Fitting a nanobody to a CARD domain

How can a few loops grip a helical surface that mixes oily side chains with charged ones? The target, a CARD domain-containing protein from Oryzias melastigma, poses this problem: a binder must cover nonpolar groups without leaving buried charges unpaired. Every structure and binding verdict here comes from computation, not experiment.

Target: FSAQNLREIRPKFIENVSDPTLKKLLLKLRQCEVITSNEEEKVRAPELKSERARILFDTVKNKGEKASSILMKSLQEEDEFCFDNLMLGIDQ

Starting nanobody: QVQLVESGGGLVQPGGSLRLSCAASGFISRRDFMSWVRQAPGEGFEWVSSISGGGYTFDGDSAKGRFTTSRDDAKNTLYLQMSNLQPEDTGVYYCATGRYWDDIDLFKSWGQGTQVTVSS

Computed backbone of the complex, before any changes:
């Protein structure tokens, strides 16, 4: 995923991703070693779902395009509807 | 049940430009990606680029900075504008569709390809 695509997708991801999907993404990204246990703990710490989503997205984005592609492929696998709506550029 | 037909290939000198087209007949879901893939003589397939139903483009290493992918939904047509072509860009360029970008093995429909030859 390019920096431009990620910039446009970021607010939609934060708004629309569900808490069950975030938990599945965290599990998958830890299994793939994209994020560390410390980074997972930081993502899980906030009470607000939107803040957890923001931290996860930004943590992965800052690791580069390969990490970001793993996140987005994981989202497609775990929540195809959310992923498809992001790729259409339309709010849910 | 979609048919894909590529066109616009040909012979061009190094540094030249070509615009490839892929006309689709039949239905392509807006949730599917349309992709360009190429195959050099004696080599495997290389993913070139993809575009989502919403117009987000995804570029492989060979496309970055030189190739632009676009779609015209009214004409049901995918385009690849190639610039600054080099001999290593020589190959058959295929149009494909599928649920995934860059995962060539998972593409559902393929065209027959159009030849691009870059030679002095």
């Amino acid at each position: 995923f390019s920096a431009q695509n990620l910039r446009e997708i970021r607010p939609k991801f934060i708004e629309n991703v569900s808490d069950p999907t975030l938990k599945k993404l965290l599990l998958k990204l830890r299994q793939c070693e994209v994020i560390t246990s410390n980074e997972e703990e930081k993502v899980r710490a906030p009470e607000l779902k939107s803040e957890r989503a923001r931290i996860l997205f930004d943590t992965v984005k800052n690791k580069g395009e390969k990490a970001s592609s793993i996140l987005m492929k994981s989202l497609q696998e775990e929540d195809e509807f959310c992923f498809d709506n992001l790729m259409l550029g339309i709010d849910q | 049940q979609v048919q894909l037909v590529e066109s616009g290939g040909g012979l061009v000198q190094p540094g030249g430009s070509l615009r490839l087209s892929c006309a689709a007949s039949g239905f392509i879901s807006r949730r599917d990606f349309m992709s360009w893939v190429r195959q050099a003589p004696g080599e495997g397939f290389e993913w070139v680029s993809s575009i989502s139903g919403g117009g987000y483009t995804f570029d492989g290493d060979s496309a970055k900075g030189r190739f632009t992918t676009s779609r015209d939904d009214a004409k049901n047509t995918l385009y690849l504008q190639m610039s600054n072509l080099q001999p290593e860009d020589t190959g058959v360029y295929y149009c494909a569709t599928g649920r995934y970008w860059d995962d060539i093995d998972l593409f559902k429909s393929w065209g027959q390809g159009t030849q691009v030859t870059v030679s002095s």

Numbering runs sequentially along each chain, not by an antibody scheme. All swaps are in the nanobody.

What happens with S to D at position 52 and F to W at position 58? In CDR2, S52 hydrogen-bonds to the target's M87 backbone, and F58 rests against target F1. The pair is predicted to be very damaging. No reliable complex emerges, so neither swap can be blamed alone.

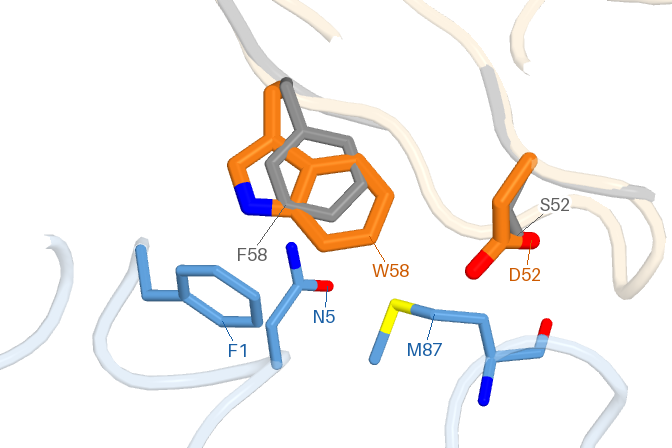
The swaps at 52 and 58, overlaid on the earlier pose near F1, N5 and M87, with old side chains gray, new ones orange and target residues blue. The close-ups each come from a single predicted structure, whose polar contacts are dashed; only those that persist from model to model count as bonds in the text.

How about R to H at position 31 and Y to F at position 100? R31 in CDR1 forms a salt bridge with target D84, while Y100 in CDR3 lies against target Q76. This variant comes out far behind in the prediction, with no dependable pose. Mostly neutral histidine may be a poor partner for D84, though its effect is not isolated.

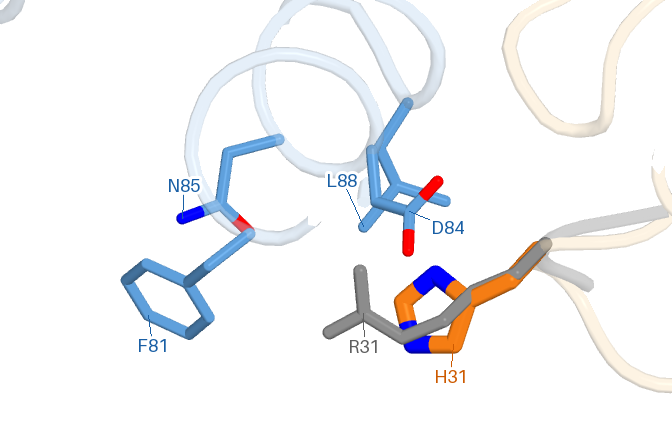
R to H at position 31, near target F81, D84, N85 and L88.

What follows from W to F at position 101 and D to E at position 103? In CDR3, W101 touches target F1, M72, K73 and F83, and D103 pairs with K73. The variant is predicted to bind better and becomes the best design so far. F101 retains only K73, and E103 keeps the salt bridge. Nanobody Y56 gains target F1 and F58 gains M72, while other contacts lapse. The smaller ring may let CDR2 settle closer, but the swaps share the credit.

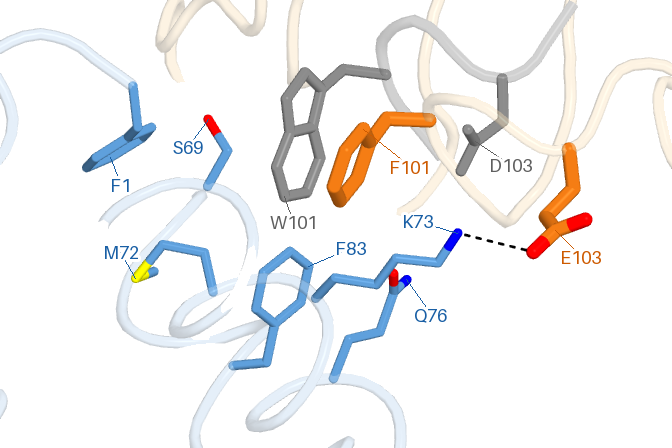
The swaps at 101 and 103, with target F1, M72, K73 and F83.

What does G to V at position 55 do? This CDR2 glycine has no lasting target contact. The swap is predicted to be highly damaging. Valine has none either, so contacts offer no explanation; perhaps the loop needs a backbone shape that glycine allows.

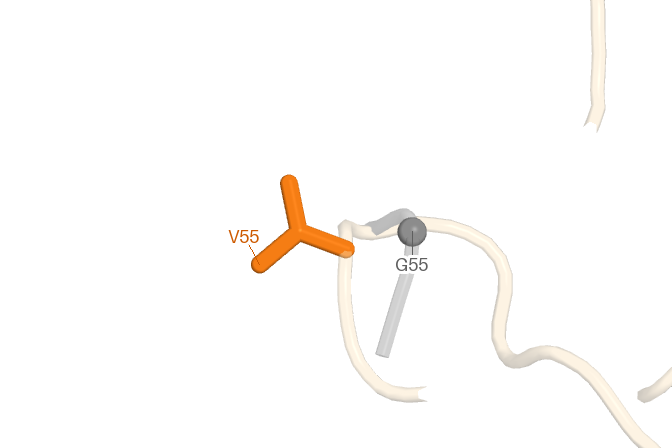
G to V at position 55, with the old nanobody overlaid on the new pose and no target residue near enough to draw.

And Y to T at position 100, where the ring leans on target Q76? The swap is predicted to be tolerated, and the best design so far stands. Threonine only grazes Q76, suggesting that the ring contributes little.

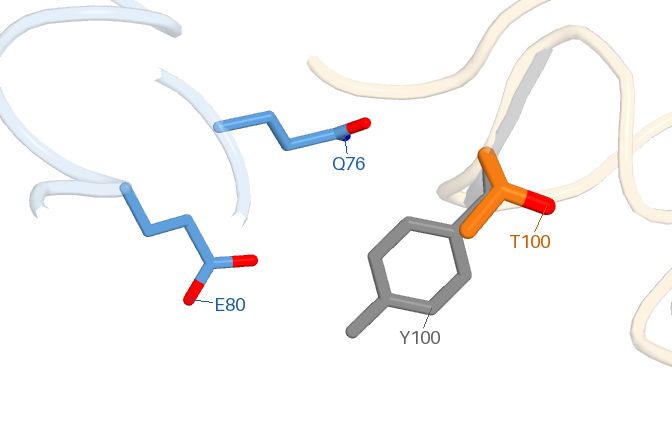
Y to T at position 100, near target Q76 and E80.

What comes of R to A at position 31, the partner of target D84? The variant is predicted to bind much worse. Alanine hardly reaches D84, and the contacts of nanobody Y56 with target F1 and F58 with M72 disappear. The salt bridge probably helps anchor the pose.

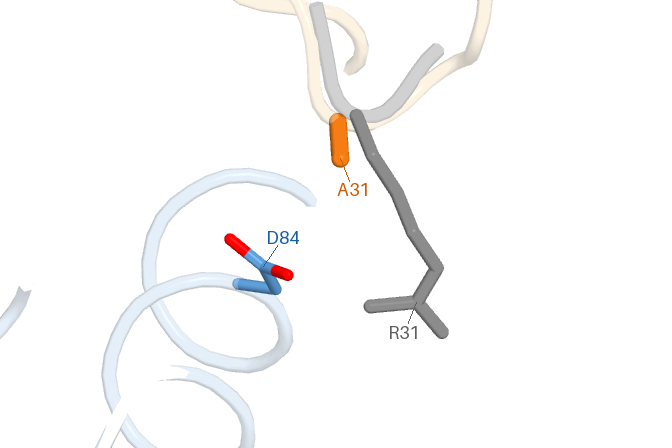
R to A at position 31, beside target D84.

How do S to T at position 52 and Y to N at position 56 fare? S52 bonds to the target's M87 backbone, and Y56 spreads across target F1, N5, E8, I9 and M87. They come out far behind in the prediction, without a credible pose. Asparagine probably cannot cover the ring's patch, although threonine could also interfere.

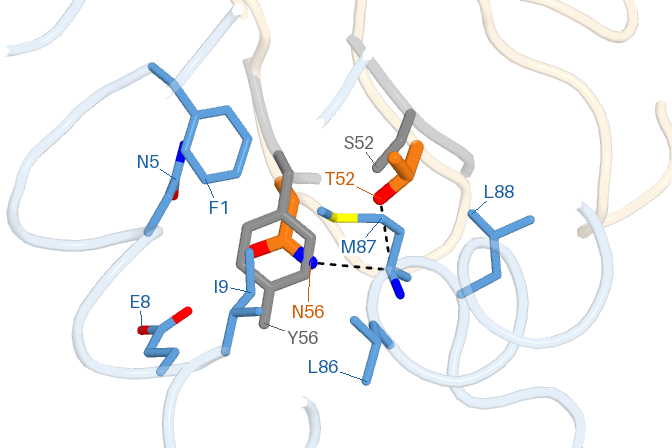
The swaps at 52 and 56, near target F1, N5, E8, I9 and M87.

What about Y to R at position 100, again replacing the ring on target Q76? This is predicted to be advantageous, and R100 joins the best design so far. Arginine keeps the Q76 contact, adds a hydrogen bond to it and forms a salt bridge with target E77. Its charge likely suits this acidic edge, especially with nanobody E103 now near E77.

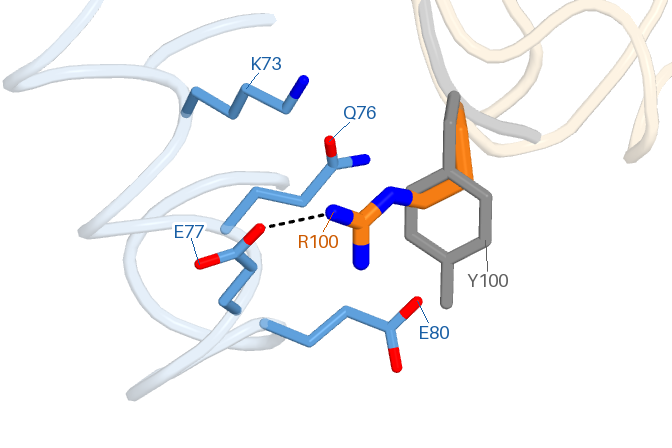
Y to R at position 100, with target K73, Q76, E77 and E80.

Does T to V at position 57 matter? This CDR2 threonine just brushes target F1 and N5. The prediction comes out about level, and the swap is not kept. Similarly shaped valine brushes the same residues, so the hydroxyl seems dispensable.

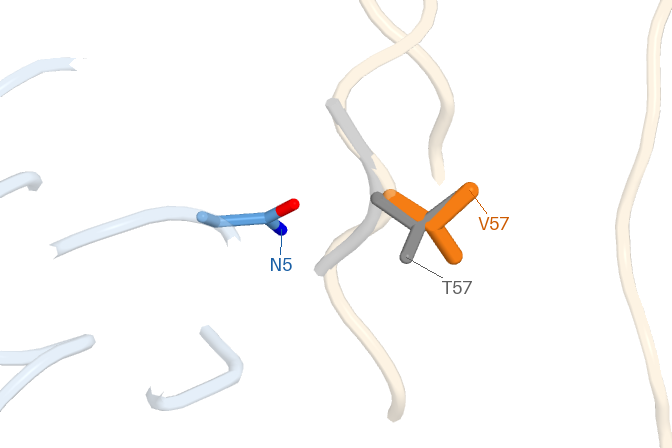
T to V at position 57, near target N5.

What is the effect of R to L at position 100, where arginine bonds to target Q76 and E77? The variant falls far behind in the prediction. Leucine still lies against Q76 but makes neither polar link, suggesting that arginine's advantage comes from its charged tip.

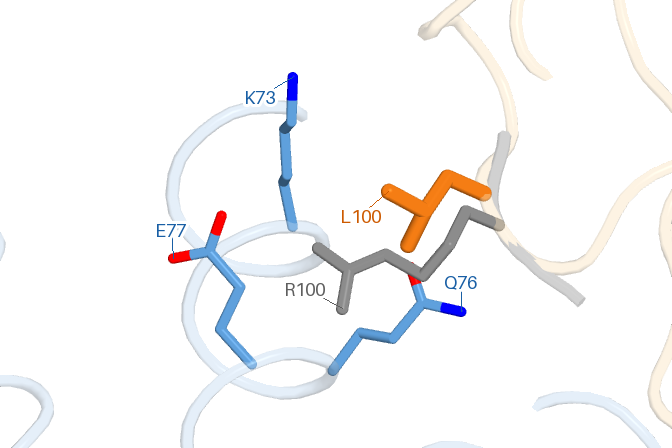
R to L at position 100, with target K73, Q76 and E77.

What if F to Y at position 33, Y to L at position 56, R to K at position 99 and R to L at position 100 come together? F33 in CDR1 touches target F83, Y56 covers the patch around target I9 and hydrogen-bonds to E8, R99 bridges target E80 and D84, and R100 pairs with E77. Predicted binding is far worse, and no trustworthy pose forms. Leucine at 100 is already costly alone, so the other swaps cannot be judged.

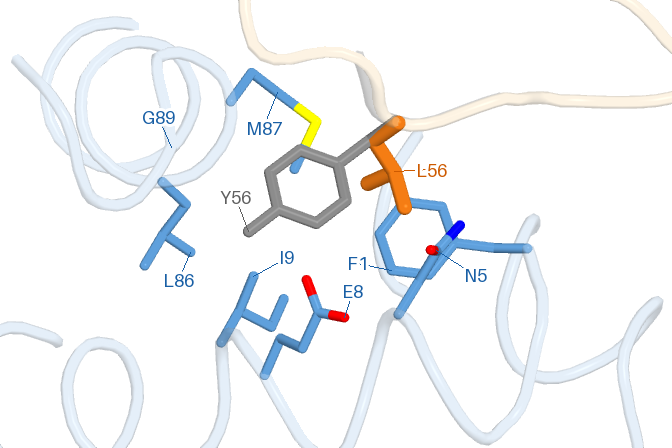
Y to L at position 56, overlaid on the earlier pose near target F1, N5, E8, I9 and M87.

Where do G to N at position 53 and R to P at position 99 lead? G53 skims target M87, while R99 pairs with target E80 and D84 and bonds through its backbone to Q76. The variant is predicted to bind worse. N53 skims M87 and L88, and P99 keeps the backbone bond but loses the salt bridges. The missing charge is a plausible cause, though not an isolated one.

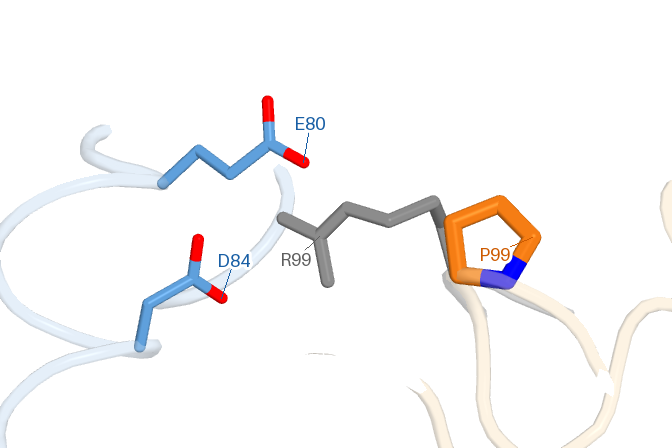
R to P at position 99, near target E80 and D84.

Next, what of S to E at position 52, Y to N at position 56, F to L at position 58 and R to Y at position 100? The old CDR2 residues all touch target M87, their rings also meet F1, and R100 engages target Q76 and E77. The set is predicted to be severely damaging, and the pose becomes uncertain. Lost aromatic cover and altered charges could each contribute.

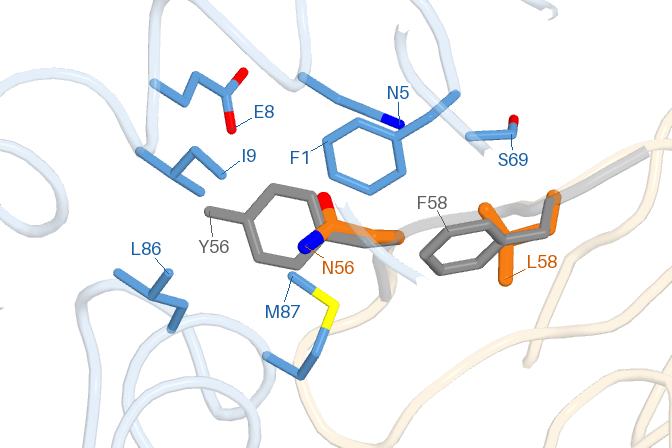
The swaps at 56 and 58, overlaid on the earlier pose near target F1, N5, E8, I9 and M87.

What results from R to F at position 30 and G to Y at position 54? R30 in CDR1 bonds to the target's L88 backbone and pairs with D91, and G54 shares a backbone hydrogen bond with target M87. The variant comes out behind in the prediction. Both rings touch L88, and Y54 also meets M87, but those polar links vanish, as does nanobody S52's bond to M87. Nonpolar contact seems not to repay the loss.

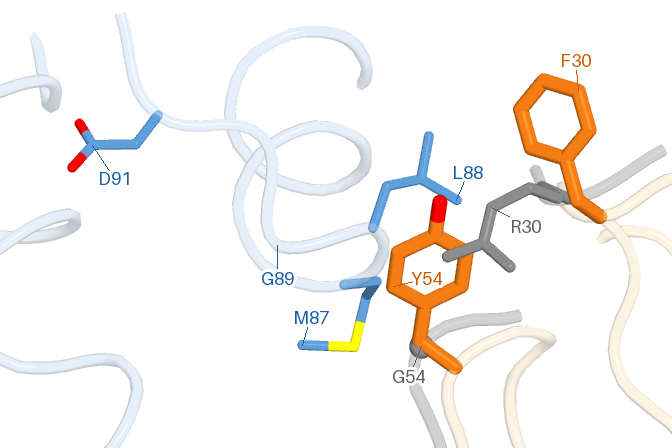
The swaps at 30 and 54, with target M87, L88, G89 and D91.

How does the design respond to G to S at positions 53 and 54, T to V at position 57 and D to G at position 102? G53 skims target M87, G54 bonds to its backbone, T57 brushes target F1 and N5, and D102 in CDR3 pairs with target K73. The variant comes out ahead in the prediction, and all four swaps are kept. S53 grazes L88, V57 changes little, and S54 bonds to the M87 backbone as S52 lets go. G102 has no steady contact, but neighboring F101 gains target M72, Q76 and a backbone bond to K73. Glycine may let CDR3 sit closer, though no swap can claim the gain alone.

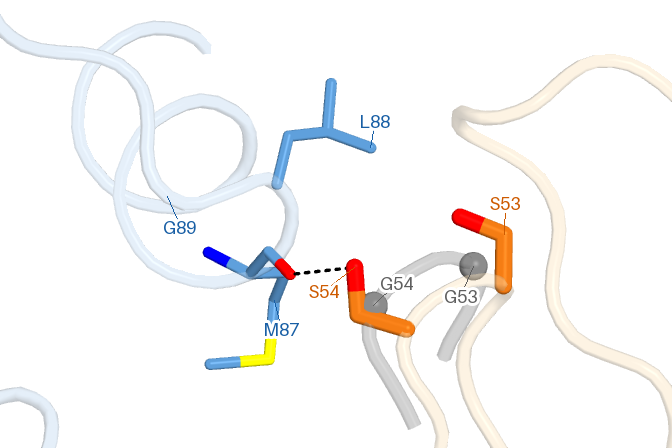
G to S at positions 53 and 54, near target M87, L88 and G89.

What happens with R to T at position 31, F to P at position 33, S to D at position 53 and F to W at position 58? R31 pairs with target D84, F33 touches F83, S53 grazes L88, and F58 nestles among target F1, M72, F83 and M87. The variant is predicted to bind far worse and has no convincing pose. Losing R31 may suffice, given the alanine result.

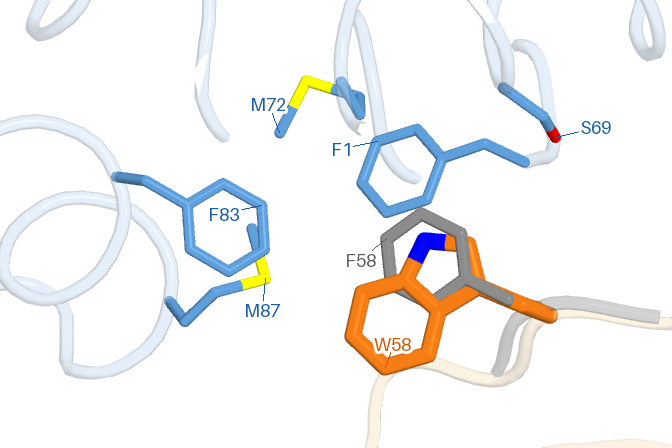
F to W at position 58, overlaid on the earlier pose near target F1, M72, F83 and M87.

The best design overall carries S53, S54, V57, R100, F101, G102 and E103. It is predicted to bind far better than the start, with a confidently modelled interface.

Final nanobody: QVQLVESGGGLVQPGGSLRLSCAASGFISRRDFMSWVRQAPGEGFEWVSSISSSGYVFDGDSAKGRFTTSRDDAKNTLYLQMSNLQPEDTGVYYCATGRRFGEIDLFKSWGQGTQVTVSS

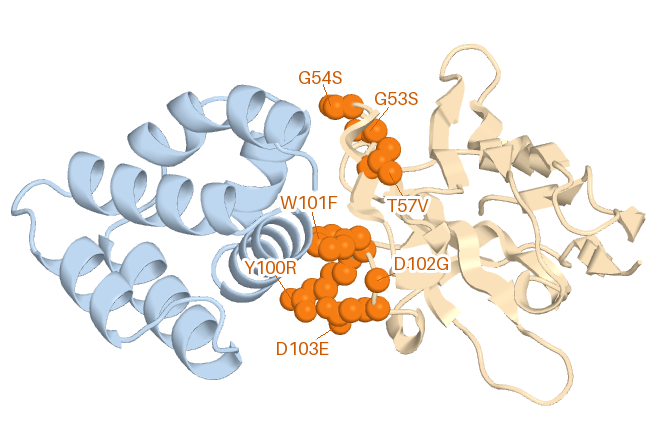
The final complex, with the target pale blue, the nanobody pale orange and side chains that differ from the start as orange spheres.

What, then, does this target want? The predictions favor aromatic rings at nanobody positions 33, 56, 58 and 101, over the patch formed by target F1, I9, M72, F83 and M87, although none was swapped alone. Around it they favor arginine at 31 and 99 for target D84 and E80, an acid at 103 for K73, and a small residue at 54 that can bond to the M87 backbone. Arginine is also favored at 100, though the final model retains only its Q76 contact, without the E77 salt bridge.

The predictions argue against alanine at 31, valine at 55 and leucine at 100. Combined swaps also suggest caution about enlarging S52, removing Y56's ring, putting tryptophan at 58, or trading the polar links at 30 and 54 for bulky rings.